# A minibinder against bacterial MobB

The starting design is a 75-residue minibinder that meets its target with three strands and a helix. The target is a bacterial protein containing a molybdopterin-guanine dinucleotide biosynthesis protein B (MobB) domain.

Target sequence: MRIILVVGRKKRGKTTLVEKLIPEFKNRGYKVGSIKYTTGDHIFDVPGKDSYRHGQAGAESTLILSPHKIAFFSNYLLGRNSEELLRFLFKGYDLIIGEGFKDSPYSKIEVMDSSHDQVPLCTPQDNLLAVVCDGRVDVSVPVFSTNQIRELTDHIESKLSKGQ

Starting binder sequence: NDDDDDDDEIFEFKMDEEDENGNEGDLTVTIVIDKDGKESLLIEADIVDAENLDEAREFALSRIAEIIEFLESNR

Predicted complex (target, then binder):
Amino acid sequence: MRIILVVGRKKRGKTTLVEKLIPEFKNRGYKVGSIKYTTGDHIFDVPGKDSYRHGQAGAESTLILSPHKIAFFSNYLLGRNSEELLRFLFKGYDLIIGEGFKDSPYSKIEVMDSSHDQVPLCTPQDNLLAVVCDGRVDVSVPVFSTNQIRELTDHIESKLSKGQ
Amino acid sequence: NDDDDDDDEIFEFKMDEEDENGNEGDLTVTIVIDKDGKESLLIEADIVDAENLDEAREFALSRIAEIIEFLESNR
């Protein structure tokens, strides 16, 4: 199983690129999962909010059952080795496409905006494989436009076959 | 500041699930680590396409139970 993270400064189009990469890899026969890392105020949708309120009242765990949705909430979780958790959750998956998490050891694709970015957020030491940018940037890795998803995917695949 | 250590950290893991009978659903695991290091867990199973809803719900419950057991046994 391999992990590719899409990173970049705010509002550079990270989510849009993830949404293009996932179906392209699926069309190539990969079983693809996804990860998102973000910071800020968390949001739980309606079932999670109800479970969170029960936790604030002192419940340790809450189970919500409805015809088409099951939700489990817990206020108590032991610290986990993130790699062990990923291997468990994505057992049987070929590839994980993620958004964020630059400080991880995993391979990265950076989205840049040439009108605002002069230098990549990543360095080669951050395992930067490529940059996605519609304008001109002077970087030491291959650069693809947002319209070159197939070419970018070809490049990523070539790097996946060399690293295990 | 977007990546301040004083913010909550939110990890979201999304899996497309299909049982051996072709019932389909999404499984989402969300872990929140607040600024004090307190962790919260949310596991959501959404049944998307199921010929047998009861069977799909039993599969979803078993996946949630497996994740909970993994987390507790590896503390």
């Amino acid at each position: 199983m391999r992990i590719i993270l899409v990173v970049g400064r705010k509002k550079r189009g990270k989510t849009t690129l993830v949404e293009k990469l996932i179906p392209e890899f699926k069309n190539r026969g990969y079983k693809v999962g996804s990860i998102k890392y973000t910071t800020g105020d968390h949001i739980f949708d309606v079932p999670g909010k109800d479970s969170y309120r029960h936790g604030q009242a002192g419940a340790e765990s809450t189970l919500i059952l409805s015809p088409h949705k099951i939700a489990f909430f817990s206020n108590y979780l032991l610290g986990r080795n993130s790699e062990e958790l990923l291997r468990f959750l994505f057992k049987g998956y070929d590839l994980i496409i993620g958004e964020g998490f630059k400080d991880s050891p995993y391979s990265k694709i950076e989205v840049m905006d040439s009108s605002h970015d002069q230098v990549p957020l990543c360095t080669p030491q951050d395992n930067l494989l490529a940059v996605v940018c519609d304008g001109r940037v002077d970087v030491s890795v291959p650069v693809f436009s947002t319209n070159q998803i197939r070419e970018l995917t070809d490049h990523i695949e070539s790097k996946l076959s060399k690293g295990q | 500041n977007d990546d301040d250590d004083d913010d909550d950290e939110i990890f979201e893991f999304k899996m497309d699930e299909e049982d051996e009978n072709g019932n389909e659903g999404d499984l989402t695991v969300t872990i929140v680590i607040d600024k004090d290091g307190k962790e919260s867990l949310l596991i959501e199973a959404d049944i998307v396409d199921a010929e047998n809803l009861d069977e799909a719900r039993e599969f979803a419950l078993s996946r949630i139970a497996e994740i909970i057991e993994f987390l507790e046994s590896n503390r």

All structures and binding outcomes here are computer predictions, with nothing measured experimentally.

Binder strand 1 pairs with the target backbone from S34 to G40, and strand 3 pairs with the target stretch from H68 to S74. Binder F13 and M15 lie on a hydrophobic patch around target L89 and F90, while the binder helix covers target I70 and F72 and reaches R80. Substitutions always refer to the binder, and each step starts from, and is compared with, the best design so far.

## The paired strands and the N-terminal loop

Step 1 is K14R, in strand 1, where the lysine shares a backbone hydrogen bond with target S34. In the prediction, K14R appears inconsequential for binding. Arginine keeps the same bond, probably because main-chain pairing depends little on which long, basic side chain is attached. The substitution is not kept.

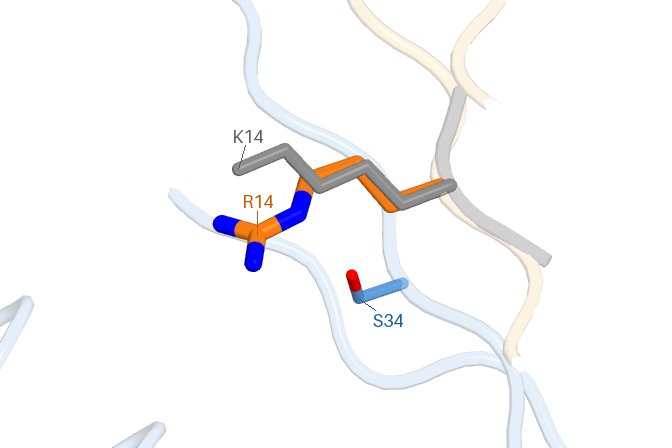
K14R beside target S34, with the old side chain in gray, the new one in orange and the target in blue. Dashes in these pictures mark polar contacts in a single prediction; the text follows the consensus of the predictions, so the two can differ.

Step 2 is M15A/I31Y. Binder M15 rests on target L89, F90 and Y93, while I31, in strand 2, only grazes target L85. Introducing the pair leaves predicted affinity about the same, and neither is kept. The alanine retains only target F90, and the tyrosine hydrogen-bonds to the backbone of target G79. A gain may offset a loss, or both changes may matter little.

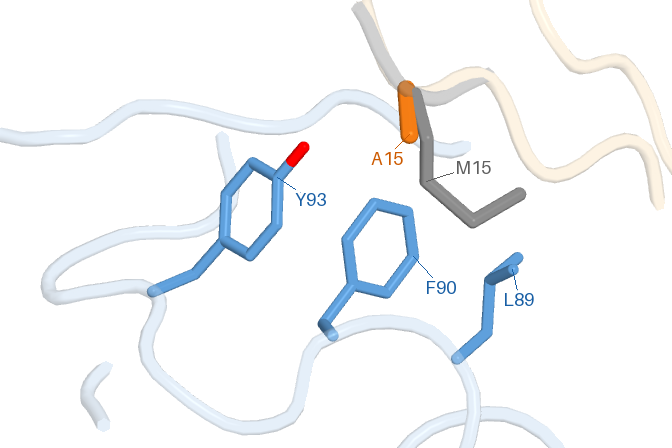
M15A with target L89, F90 and Y93.

Step 3, S40Q, replaces a strand 3 serine that lies against target F73. Note: S40Q is expected to leave the complex about as stable as before. Glutamine keeps that contact and hydrogen-bonds to target N75. Serine makes this bond in several other variants, so the longer side chain probably offers nothing new, and serine stays.

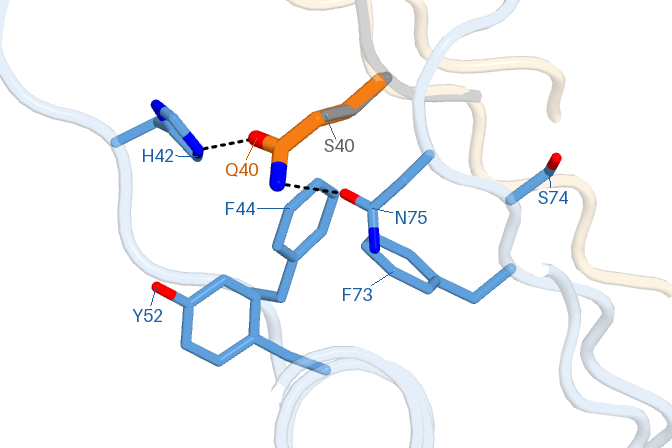
S40Q near target F44, F73, S74 and N75.

Step 4 examines D2Q, in the N-terminal loop, where the aspartate has no lasting contact with the target. Modelled binding is essentially unaffected. Glutamine finds no partner either, which suggests that the position lies outside the interface. The aspartate is retained.

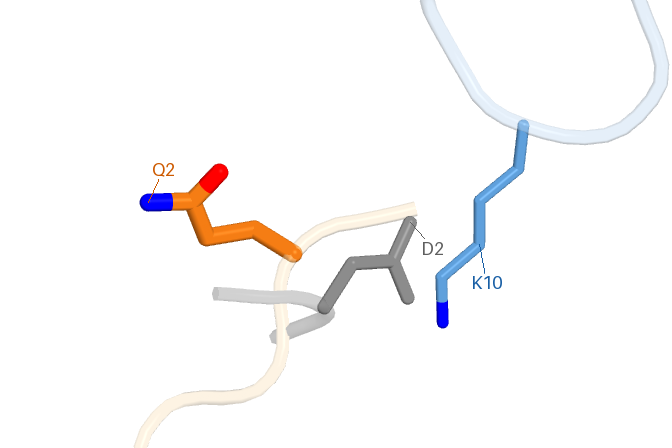
D2Q with target K10.

Step 5 is D8I, at a strand 1 residue whose backbone bonds to that of target G40. With D8I, the binder is predicted to hold the target about as firmly. Isoleucine preserves the bond and adds packing against target H42, but binder V32 loses its contact with that histidine. Contacts seem to be redistributed without net gain, and D8I is set aside.

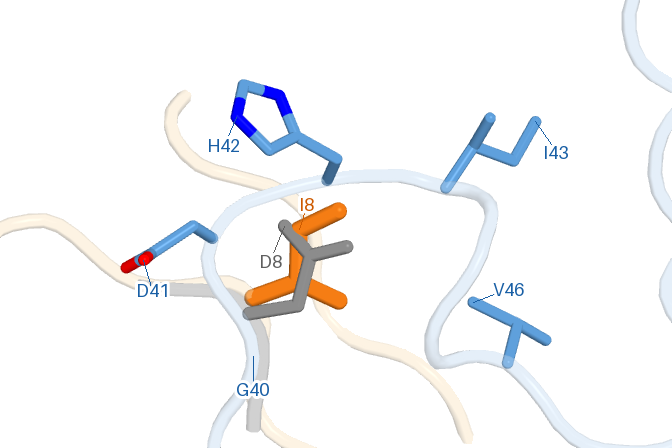
D8I near target G40, D41 and H42.

Step 6 is F13L, where the strand 1 phenylalanine nestles among target I35, L85, L86, L89 and F90. F13L seems to leave computed affinity intact. Leucine still reaches target I35, L86 and F90, so a smaller hydrophobic side chain may be enough here. The design keeps phenylalanine.

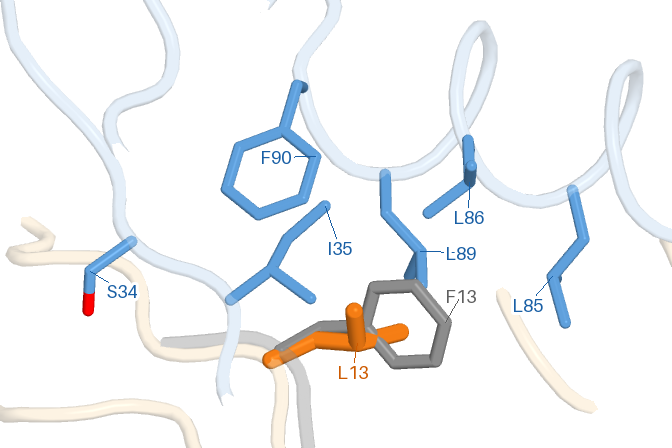
F13L among target I35, L85, L86, L89 and F90.

Step 7 is D2G/K38N. Binder D2 has no regular partner, and K38, in strand 3, just brushes target N75. The pair appears inconsequential for predicted binding. Neither new residue settles against the target, consistent with both positions being peripheral. The starting design remains the best design so far.

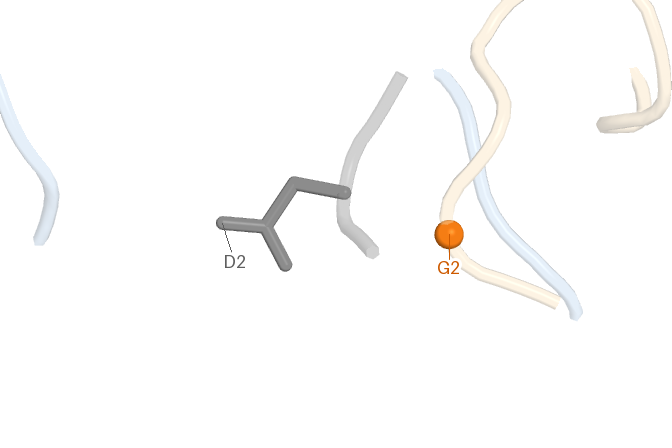
D2G, with the old binder overlaid on the new pose and no target residue near enough to draw.

## The binder helix and its neighboring strands

Step 8 is I31L/L71M. Binder I31 sits at the edge of target L85, and L71, late in the helix, leans on target R80. Introducing I31L/L71M increases predicted affinity, and this becomes the best design so far.

The new leucine packs against target S82 and L85, while the methionine keeps target R80 and also reaches L85. Nearby, binder F11 gains target S82, and binder F70 gains packing and a backbone hydrogen bond with target R80. Leucine branches farther from the backbone than isoleucine, and methionine is long and flexible, so together they may fit more closely around target L85. This step does not separate their contributions.

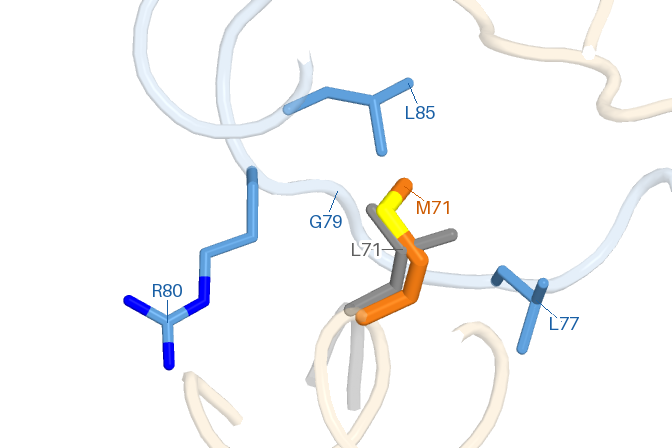
L71M with target L77, G79, R80 and L85.

Step 9 is E39I/I64W. Binder E39, in strand 3, skims target S74, N75 and the loop from L77 to R80, and helix residue I64 sits on target I70 and F72. Note: E39I/I64W is expected to weaken the complex, so it is dropped. The new isoleucine touches target L77 and the tryptophan keeps both old partners, but other contacts disappear, including binder L31 with target L85 and binder L53 with target P67. The bulky indole may displace the helix, although either substitution could be responsible.

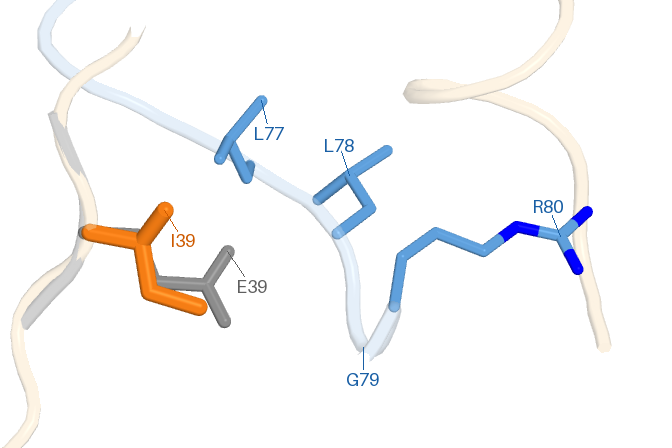
E39I beside target L77, L78, G79 and R80.

Step 10 examines F11H/I67F. Binder F11, in strand 1, contacts target Y37, S82 and F101, and helix residue I67 touches target L89. Predicted binding is greatly diminished, and the pair is discarded.

Histidine retains only target Y37. Binder E9 loses its hydrogen bond and packing with that tyrosine, and binder L31 loses target S82. The new phenylalanine spreads over target L85, F88 and L89. A smaller, more polar ring at position 11 plausibly suits the aromatic site poorly, but crowding at position 67 could also contribute.

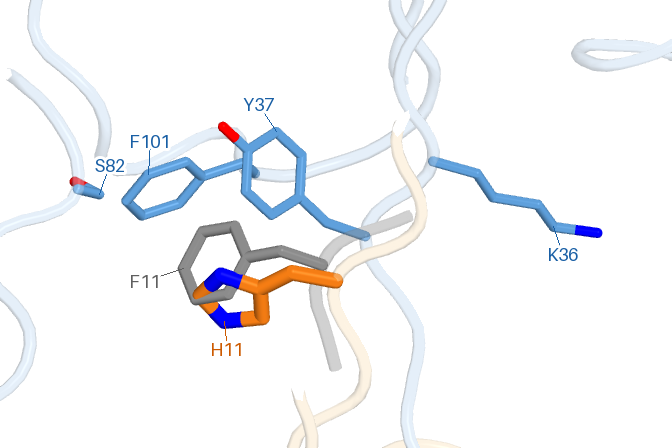
F11H with target K36, Y37, S82 and F101.

Step 11 is E39A, at the glutamate that loosely borders the target loop around L77. With E39A, the binder is predicted to hold the target more firmly, and the substitution joins I31L/L71M in the best design so far. Alanine makes only glancing contact with target N75, Y76 and L77, and binder I10 regains target T38. These contacts do not clearly explain the gain. One possibility is that alanine avoids the cost of partly burying a charge with no firm partner.

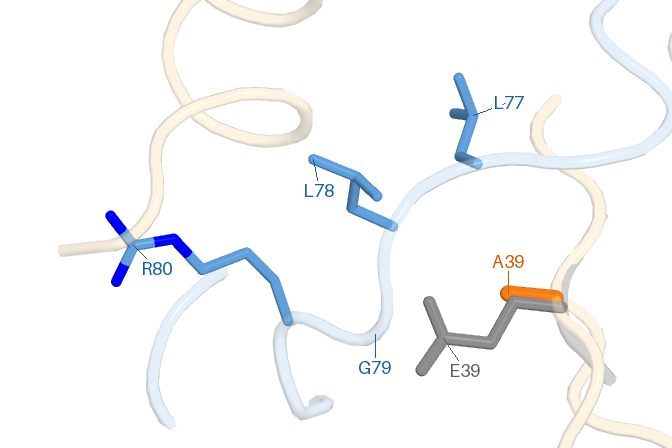
E39A beside the target loop from L77 to R80.

## The rim of the interface and strand 3

Step 12 is R75Q, at the binder's C-terminus, where the arginine lightly touches target R80. R75Q seems to leave modelled affinity intact and is not adopted. Glutamine packs against target R80, but neither this contact nor removing a like charge appears to count for much, perhaps because the chain end is mobile.

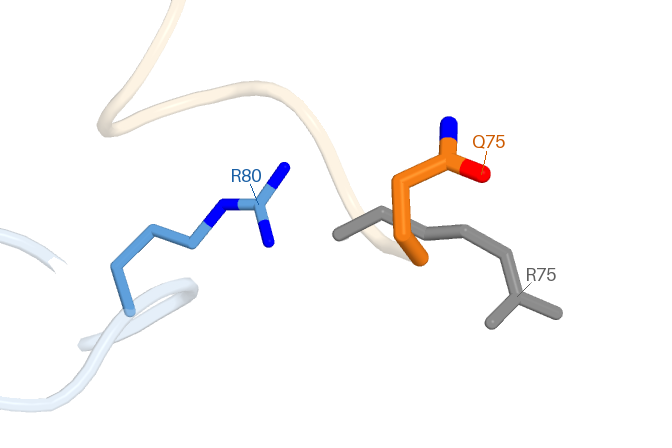
R75Q next to target R80.

Step 13 is D7T. This loop aspartate lies against target T39 and G40, close to the like-charged target D41. D7T appears inconsequential for computed binding and is left out. Threonine removes the charge, touches target G40 and hydrogen-bonds to its backbone, but loses target T39. Water may already screen the repulsion at this edge.

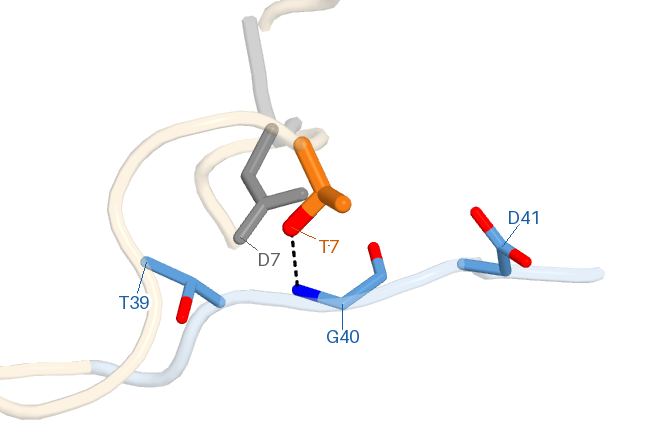
D7T with target T39, G40 and D41.

Step 14 combines two earlier substitutions as S40Q/R75Q. Binder S40 now touches target F44, F73 and N75, hydrogen-bonding to the last, while binder R75 grazes target R80. Introducing both leaves predicted affinity about level, and neither is carried forward. Binder Q40 keeps the bond to target N75, and binder Q75 bonds to the backbone of target L78. Such polar contacts probably gain little over bonds to water.

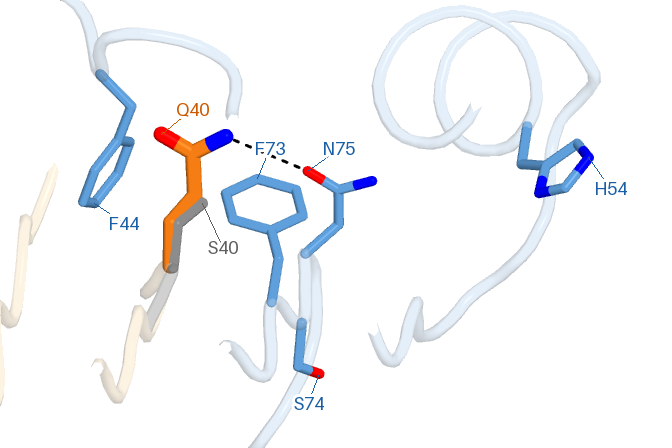
S40Q with target F44, H54, F73, S74 and N75.

Step 15, A39E/M71L, restores two starting residues and leaves I31L in place. Binder A39 lightly borders target N75 to L77, and binder M71 lies across target R80 and L85. Note: A39E/M71L is expected to weaken the complex, so alanine and methionine stay.

Both restored residues contact target L78, with the glutamate bonding to its backbone. However, binder position 71 loses target R80 and L85, and binder S73 loses its hydrogen bond to target R80. The result agrees with the preference for alanine in step 11. The lost methionine contacts may add to the cost, but their effect is not isolated.

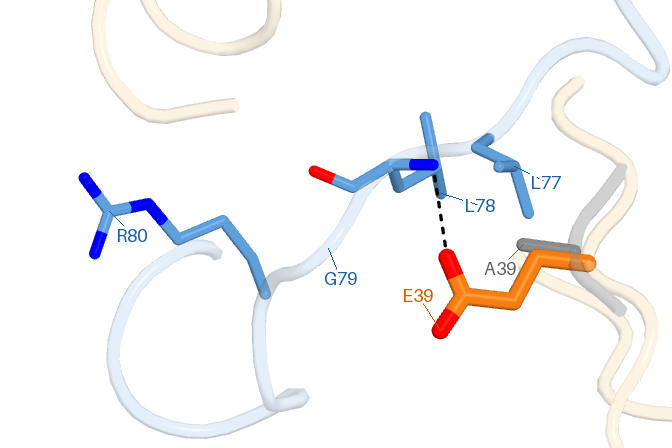
A39E near target L77, L78, G79 and R80.

Step 16 examines D16Q, where the strand 1 aspartate forms a salt bridge with target K26 and a backbone hydrogen bond with target Y93. Predicted binding is largely unaffected, and the aspartate stays. Glutamine loses the bond to target Y93 but hydrogen-bonds to target K26, suggesting that a neutral polar partner is adequate for this lysine.

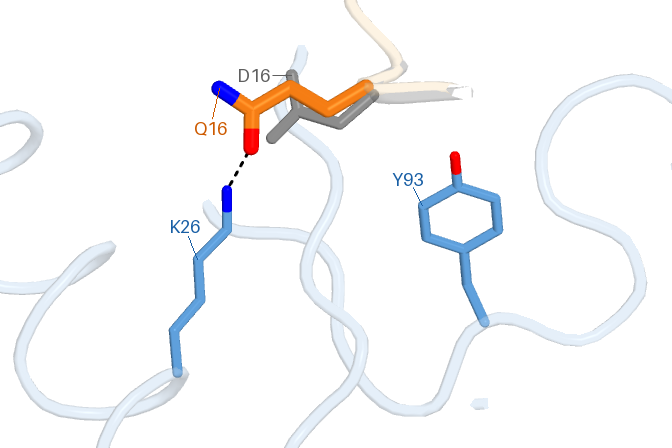
D16Q with target K26 and Y93.

Step 17 is L42K/I68D. Binder L42, in strand 3, rests on target F44 and F73, and helix residue I68 meets target F72. With L42K/I68D, the modelled binder holds the target about as firmly, and the pair is not kept. Lysine touches the same rings, presumably through its aliphatic stem, while aspartate stays against target F72 and hydrogen-bonds to target Y76. These positions may be exposed enough for the charged groups to remain solvated.

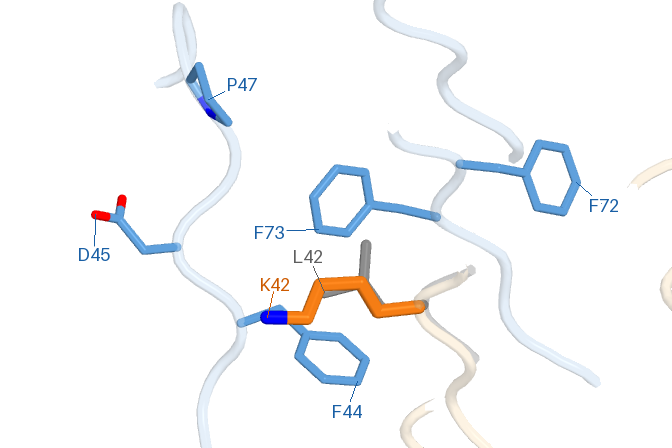
L42K near target F44, D45, F72 and F73.

## The whole interface

The best design overall is I31L/E39A/L71M. It is predicted to bind better than the starting design, and its interface is modelled with confidence.

Final binder sequence: NDDDDDDDEIFEFKMDEEDENGNEGDLTVTLVIDKDGKASLLIEADIVDAENLDEAREFALSRIAEIIEFMESNR

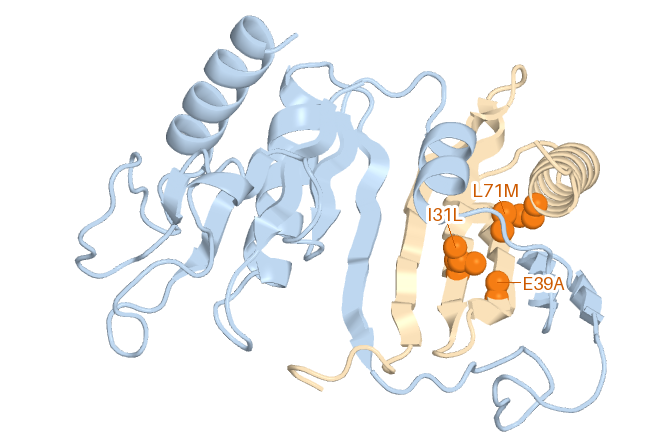
The final complex, with the target in pale blue, the binder in pale orange and the side chains of I31L, E39A and L71M as orange spheres.

The predictions favor a binder that pairs backbones with two target stretches, S34 to G40 and H68 to S74, and covers the adjoining hydrophobic surface. In the model, binder F11, F13, M15, I64, I67 and F70 supply much of that cover, with leucine also tolerated at position 13. The gains come near target residues 75 to 85: leucine at binder position 31 together with methionine at 71 to enclose target L85, and a small, uncharged alanine in place of glutamate at binder position 39.

The predictions disfavor E39I/I64W and especially F11H/I67F. Since these changes come in pairs, the cautious choice is to keep binder F11 against target Y37 and F101, and to avoid large aromatics at binder positions 64 and 67. Extra hydrogen bonds or charge adjustments at binder positions 2, 7, 16, 40 and 75 are tolerated but bring no clear predicted benefit.